# Fitting an antibody to a SPOR domain

A tyrosine stands out from a strand of the target, a SPOR domain-containing protein from Eubacteriales, amid hydrophobic and acidic side chains. The binder is an antibody Fv, with VH and VL each numbered sequentially. Every structure and every effect on binding here is a computational prediction, not a measurement.

Target: MNRYFELGVYEKEKSDGTGVLGRYSSFNEAKEAINSFNKEDNQIFIIDELEEQDDNSVRQLGEWLYR

Starting Fv: VH: EVQLVESGGGLVQPGGSLRLSCAASGFPFGQGYMSWVRQAPGKGLEWVASIIAQFDDTDYADSVKGRFTISADTSKNTAYLQMNSLRAEDTAVYYCARFRLLYRSFQLWGQGTLVTVSS VL: DIQMTQSPSSLSASVGDRVTITCRASQDISSNLAWYQQKPGKAPKLLIYSTSIRHSGVPSRFSGSGSGTDFTLTISSLQPEDFATYYCQQYYKGPPTFGQGTKVEIK

Computed backbone of the complex, before any changes:
């Protein structure tokens, strides 16, 4: 079982306004990584806690939003 | 396993009140984007209310504004929908659902709880 | 709010048929379109997000296409378990809104 944290960004009212920025082994690493990006007013940063199953499917275990 | 379980539905008279609960289990879901979506008998899906607890942001469909209040208690992993001044047209199955903003979709749904507003 | 209009409202089909359902948005939503399947007495289940990306565990016979205002869900070879009602949903901007549904019935 493989648990990880995915950092992404959502941009309001943009045609391609979401994207994955990185993957991290801990919540704190993902949260600290936000500081390395130039945040824009229309952006929401998203940390998803994910778990890869034995059949390679992925379950979401948690989600945190930052603006 | 991550689940959402709604409760609190039932039969109520017009003008009455009900409080629905949506308990998340299996793992702390964080403070993500939680919504209530309802479905009147034989009808389609209608978004009702959303909360982003991290931002203290709530939003409501025009049809329920001023009558319904969404809230969350992250220590209990539970969201609530307080429904006041209920009307016959509020009769529906009420689903709670987790909206994943990165994917712009409702990826986890509860089984629903029935609210019937009838004299 | 962005209105979503599905067509047809219902259709009858046989196992093995190719089924096409359309969804039209009242304004350009780019690719911000999801599809759900709902069986009687059950909660909706996500099939496709971002127009064409299948959710985990969704069979490859389901595919989505489109952009802007016109979108299509296709079931390439209808199976007995696919008789259900299908909904589209947008979130280019809030609030999320749904189409009125398309019921797929046994012919």
């Amino acid at each position: 079982m493989n648990r990880y944290f995915e950092l992404g960004v959502y941009e309001k009212e943009k045609s391609d306004g979401t994207g994955v920025l990185g993957r991290y082994s801990s919540f704190n690493e993902a949260k600290e990584a936000i500081n390395s990006f130039n945040k824009e007013d229309n952006q929401i940063f998203i940390i998803d806690e994910l778990e890869e199953q034995d059949d390679n499917s992925v379950r979401q275990l948690g989600e945190w939003l930052y603006r | 396993e991550v689940q959402l379980v709604e409760s609190g539905g039932g039969l109520v008279q017009p003008g009455g009140s009900l409080r629905l609960s949506c308990a998340a289990s299996g793992f702390p879901f964080g403070q993500g984007y939680m919504s209530w979506v309802r479905q009147a008998p034989g009808k389609g899906l209608e978004w009702v209310a959303s909360i982003i607890a991290q931002f203290d942001d709530t939003d409501y469909a025009d049809s329920v504004k001023g009558r319904f209040t969404i809230s969350a208690d992250t220590s209990k992993n539970t969201a609530y929908l307080q429904m006041n001044s209920l009307r016959a047209e509020d009769t529906a199955v009420y689903y709670c659902a987790r909206f994943r903003l990165l994917y712009r979709s409702f990826q986890l749904w509860g089984q629903g709880t029935l609210v019937t507003v009838s004299s | 709010d962005i209105q979503m209009t599905q067509s047809p409202s219902s259709l009858s089909a046989s196992v093995g048929d190719r089924v096409t359902i359309t969804c039209r948005a009242s304004q350009d939503i780019s690719s911000n379109l999801a599809w759900y399947q709902q069986k009687p007495g059950k909660a909706p289940k996500l099939l496709i997000y971002s127009t064409s990306i299948r959710h985990s565990g969704v069979p490859s016979r389901f595919s989505g296409s489109g952009s802007g205002t016109d979108f299509t869900l296709t079931i390439s070879s209808l199976q007995p378990e696919d008789f259900a009602t299908y909904y589209c949903q947008q979130y280019y901007k809030g609030p999320p809104t749904f189409g009125q549904g398309t019921k797929v019935e046994i012919k």

That tyrosine, target Tyr10, initially meets VH Leu101 and Arg104 in CDR-H3, while VH Phe55 in CDR-H2 covers target Ile44 and Leu65. Each variant is made from the current lead, and its mutations carry forward only if it ranks higher.

## Variant 1

Q: What follows from changing VH phenylalanine 29 to asparagine and VH phenylalanine 99 to tyrosine?

A: Predicted binding is about the same. Position 29 in CDR-H1 has no steady target contact, and either ring at 99 in CDR-H3 only grazes target Glu63. The pose shifts, trading contacts without net benefit.

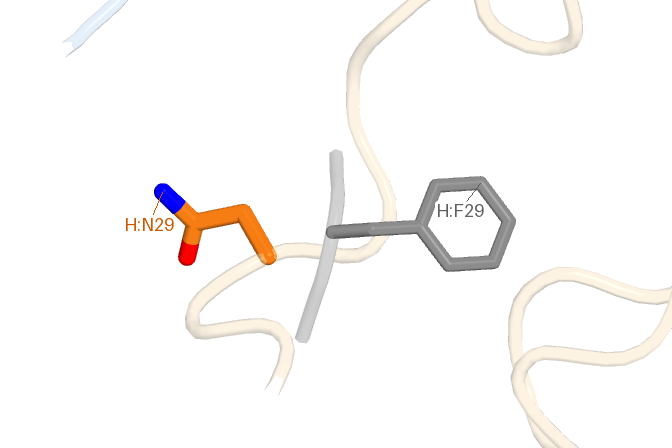
VH phenylalanine 29 to asparagine is overlaid in the new pose, old side chain gray and new orange, with no target residue (otherwise blue) nearby. Dashes in these pictures mark polar contacts in a single prediction; only those that persist from model to model count as bonds in the text.

## Variant 2

Q: How about VH aspartate 57 to glycine with VL tyrosine 92 to histidine?

A: This variant ranks lower. CDR-H2 loses its salt bridge to target Arg67, while the histidine in CDR-L3 settles against target Ser15. Neither mutation can be blamed alone.

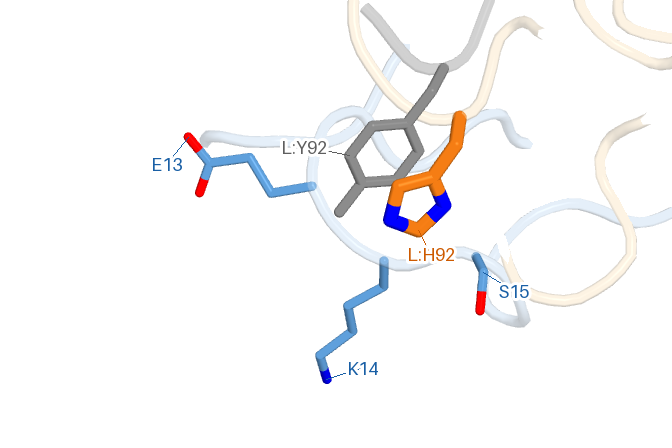
VL tyrosine 92 to histidine appears beside target Glu13, Lys14 and Ser15.

## Variant 3

Q: Suppose we change VH glutamine 31 to asparagine and VL serine 31 to threonine?

A: The ranking hardly moves. The shorter amide in CDR-H1 rests on target Trp64, which glutamine only brushes. VL position 31, in CDR-L1, stays unengaged.

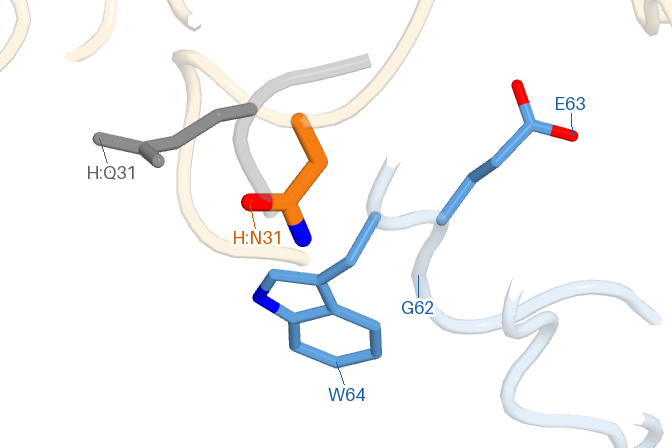
VH glutamine 31 to asparagine appears with target Gly62, Glu63 and Trp64.

## Variant 4

Q: What comes of VH aspartate 57 to histidine plus VL serine 30 to alanine?

A: Predicted binding is weaker. The salt bridge to target Arg67 disappears again, although the CDR-L1 alanine gains contact with target Ser15 and VH Gln54 reaches target Trp64. The pairing obscures the cause.

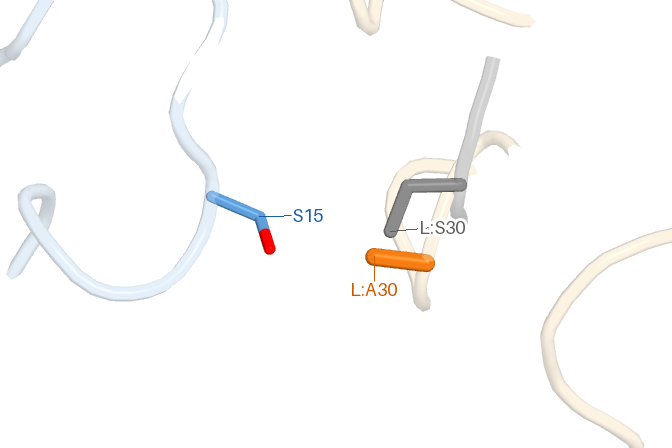
VL serine 30 to alanine is shown near target Ser15.

## Variant 5

Q: Does VL histidine 55 to glutamine matter?

A: It scores level with the current lead. Neither side chain at this CDR-L2 position holds a target contact, which probably explains the tolerance.

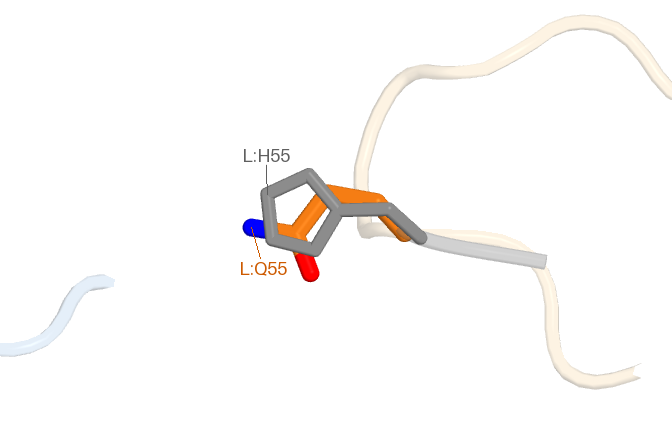
VL histidine 55 to glutamine has no target residue close enough to draw.

## Variant 6

Q: How does VH leucine 101 to glutamine fare?

A: It is predicted to diminish binding. Glutamine still lies against target Tyr10 and Ile46, but the pose shifts, and other VH residues lose packing against target Thr18, Gln60 and Leu61. A polar amide probably suits this hydrophobic patch less well than leucine.

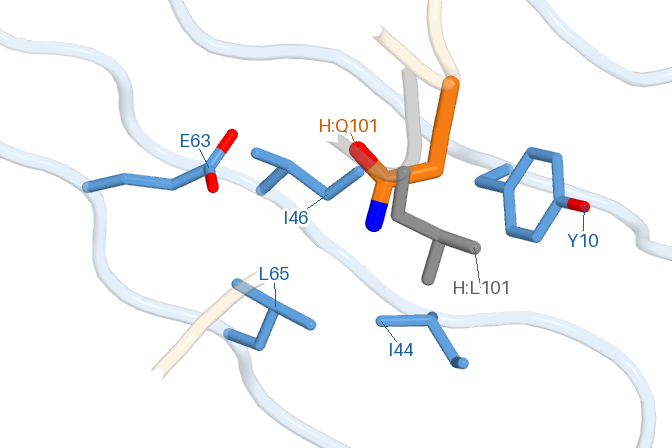
VH leucine 101 to glutamine sits among target Tyr10, Ile44, Ile46, Glu63 and Leu65.

## Variant 7

Q: What does VH aspartate 57 to tyrosine do?

A: Predicted binding holds steady. Tyrosine gives up the salt bridge to target Arg67 and makes no lasting contact instead. Losing that bridge therefore seems insufficient to explain variants 2 and 4.

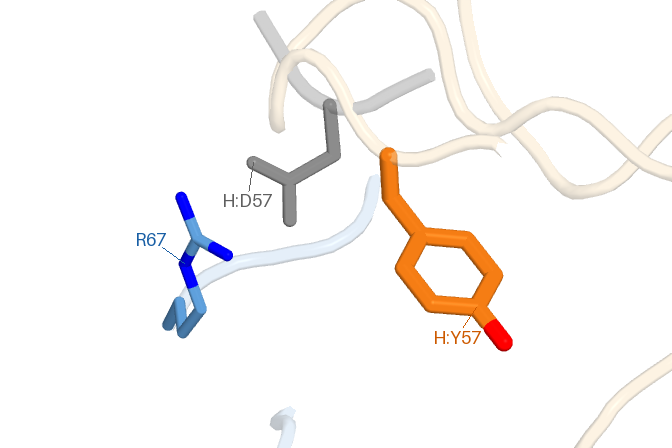
VH aspartate 57 to tyrosine is drawn with target Arg67.

## Variant 8

Q: And VH arginine 100 to asparagine?

A: It ranks higher and becomes the current lead. In CDR-H3, arginine forms a salt bridge with target Asp48 and leans on Gln60, whereas asparagine hydrogen-bonds to both and to target Glu63.

The pose shifts: the VH Leu101 backbone bonds to target Glu63, and VH Leu102 reaches target Val20 and Asp48. Some contacts go, including VH Asp57's salt bridge and VH Arg98's hydrogen bond to target Gln60. The compact amide may let the loop seat better against the strands.

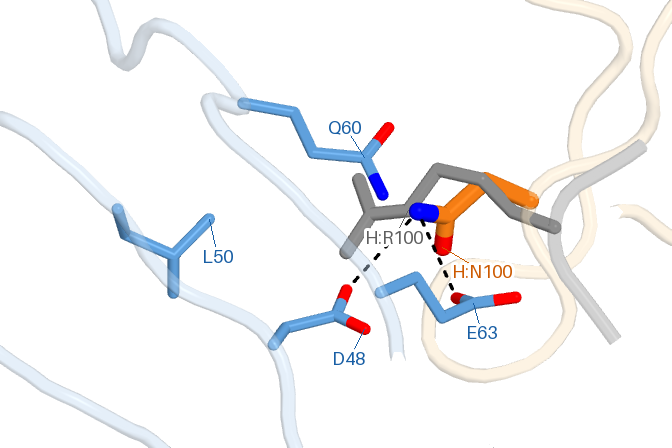
VH arginine 100 to asparagine faces target Asp48, Leu50, Gln60 and Glu63.

## Variant 9

Q: What does VH glutamine 31 to asparagine do by itself?

A: It scores below the current lead. In this pose glutamine rests on target Trp64, while asparagine merely skims target Glu63 and Leu65. Shorter reach may matter here, although gaining the Trp64 contact brings no benefit in variant 3.

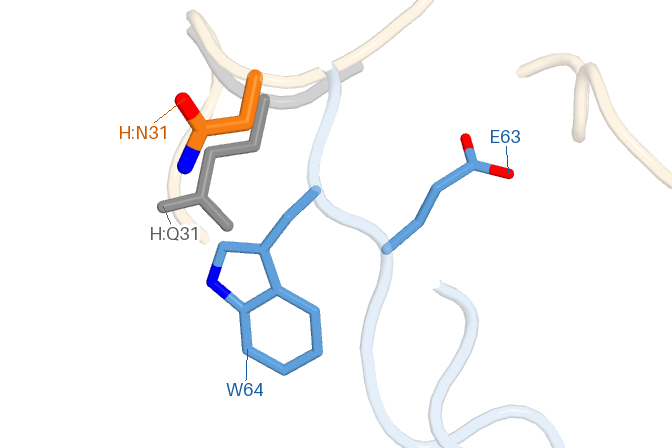
VH glutamine 31 to asparagine is shown with target Glu63 and Trp64.

## Variant 10

Q: What if we change VH phenylalanine 99 to leucine and VH glutamine 107 to asparagine?

A: Predicted binding is stronger, and both CDR-H3 mutations are kept. Asn107 hydrogen-bonds to target Gln60, which glutamine simply lies against, while position 99 still only grazes target Glu63. The new bond is a plausible contributor, but neither mutation is tested alone.

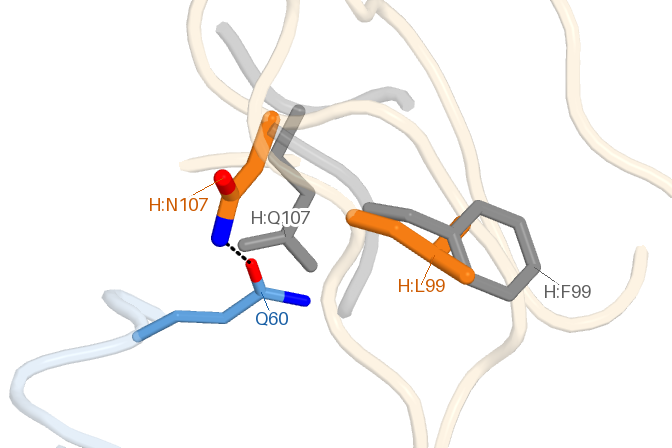
VH glutamine 107 to asparagine and phenylalanine 99 to leucine appear with target Gln60.

## Variant 11

Q: How about VH phenylalanine 29 to leucine with VH tyrosine 33 to alanine?

A: The pair is predicted to boost binding and joins the current lead. Neither CDR-H1 position steadily touches the target, before or after, so direct contacts offer no explanation. Smaller side chains may let CDR-H3 adjust: VH Leu102 gains target Gly8 and VH Arg104 bonds to the target Glu11 backbone, though VH Asn100 and Leu101 lose packing against target Gln60 and Ile46, respectively.

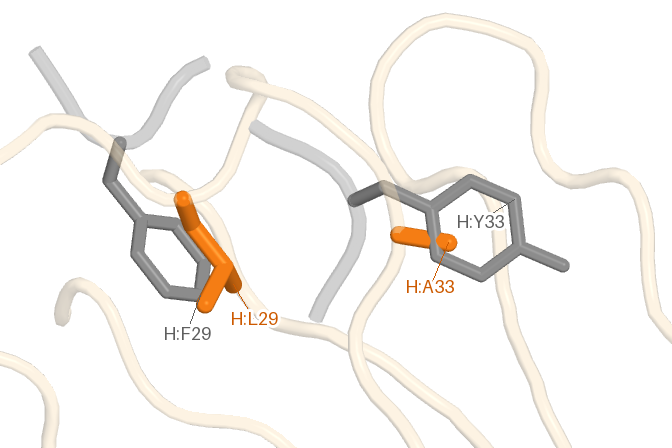
VH tyrosine 33 to alanine and phenylalanine 29 to leucine appear with no target residue nearby.

## Variant 12

Q: What follows from VH glutamine 31 to asparagine plus VL serine 31 to asparagine?

A: The ranking is essentially unchanged. VH Gln31 now only brushes the target, as does its replacement, so there is probably little to lose. VL position 31 remains unengaged.

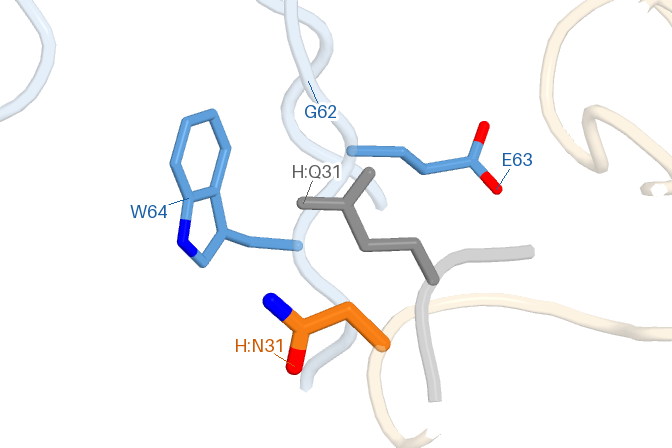
VH glutamine 31 to asparagine lies near target Gly62, Glu63 and Trp64.

## Variant 13

Q: Suppose we change VH leucine 101 to lysine and VH asparagine 107 to histidine?

A: The variant ranks lower. Lysine keeps leucine's contacts and adds a hydrogen bond to target Tyr10, and histidine preserves the bond to target Gln60. Despite gains elsewhere, VL Tyr91 loses its bond to target Tyr10, and VH Arg104 lets go of target Tyr10 and Glu11. Either mutation could be responsible.

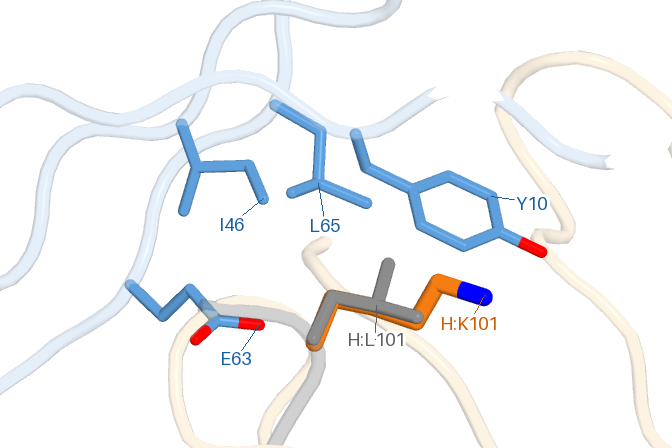
VH leucine 101 to lysine sits among target Tyr10, Ile46, Glu63 and Leu65.

## Variant 14

Q: How does VH leucine 101 to lysine fare alone?

A: Predicted binding is weaker here too. Packing against target Tyr10 and Leu65 survives, as does the backbone bond to target Glu63, but VL Tyr91 and VH Arg104 again lose their bonds to target Tyr10 and Glu11. Together with variant 6, this suggests the patch disfavors polar or charged side chains, which are costly to shield from water.

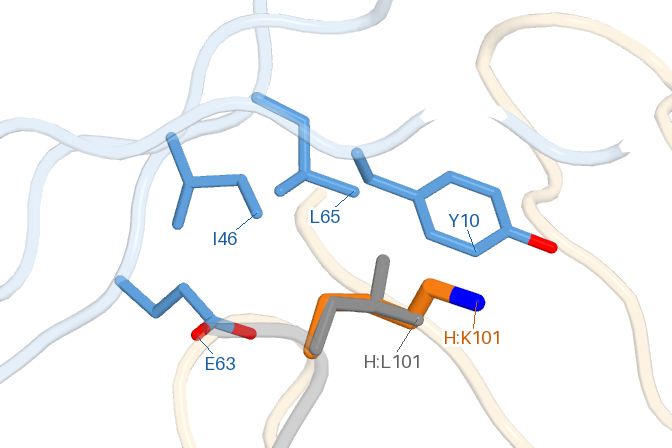
VH leucine 101 to lysine is drawn with target Tyr10, Ile46, Glu63 and Leu65.

## Variant 15

Q: What comes of VH asparagine 107 to aspartate with VL serine 56 to isoleucine?

A: They score about even with the current lead. Aspartate touches target Gln60 but drops the hydrogen bond. In CDR-L2, isoleucine adds contact with target Gln53 while keeping Arg59 and the backbone bond to Val58. The effects may cancel, or both may be small.

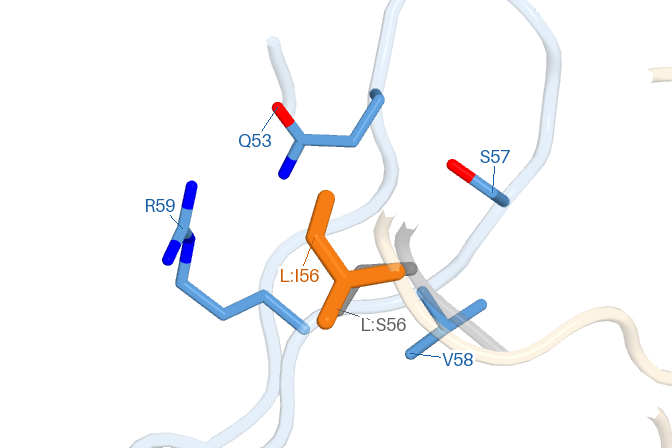
VL serine 56 to isoleucine appears beside target Gln53, Ser57, Val58 and Arg59.

## Variant 16

Q: And VL serine 31 to asparagine by itself?

A: Predicted binding barely changes. Neither residue engages the target. VH Arg104 loses its bond to the target Glu11 backbone, suggesting that bond is dispensable.

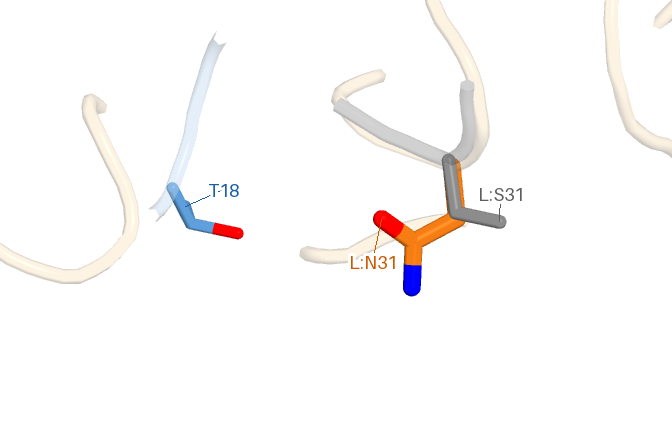
VL serine 31 to asparagine is shown with target Thr18.

## What the target wants

Variant 11 is the overall best and ranks far above the start. It carries VH Leu29, Ala33, Leu99, Asn100 and Asn107, with VL unchanged.

Final Fv: VH: EVQLVESGGGLVQPGGSLRLSCAASGFPLGQGAMSWVRQAPGKGLEWVASIIAQFDDTDYADSVKGRFTISADTSKNTAYLQMNSLRAEDTAVYYCARLNLLYRSFNLWGQGTLVTVSS VL: DIQMTQSPSSLSASVGDRVTITCRASQDISSNLAWYQQKPGKAPKLLIYSTSIRHSGVPSRFSGSGSGTDFTLTISSLQPEDFATYYCQQYYKGPPTFGQGTKVEIK

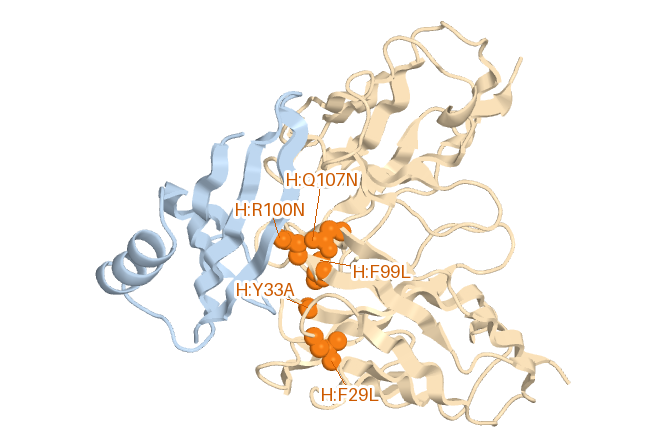
The final complex shows the target pale blue, the binder pale orange and the mutated side chains as orange spheres.

The predictions favor an interface centered on CDR-H3. The clearest preferences are a compact amide at VH 100, bonding to target Asp48 and Glu63, and hydrophobic leucine at VH 101, against target Tyr10 and Leu65. Asparagine at VH 107, bonding to target Gln60, and smaller side chains at VH 29, 33 and 99 are supported only as paired mutations.

Other modelled contacts go untested. VH Leu102 and Phe55 cover hydrophobic strand residues, VH Tyr103 and VL Tyr91 hydrogen-bond to target Glu6 and Tyr10, and VL Arg54 forms a salt bridge with target Asp55.

The predictions argue against glutamine or lysine at VH 101 and against restoring arginine at VH 100, despite its salt bridge. Shortening VH Gln31 to asparagine is neutral at best.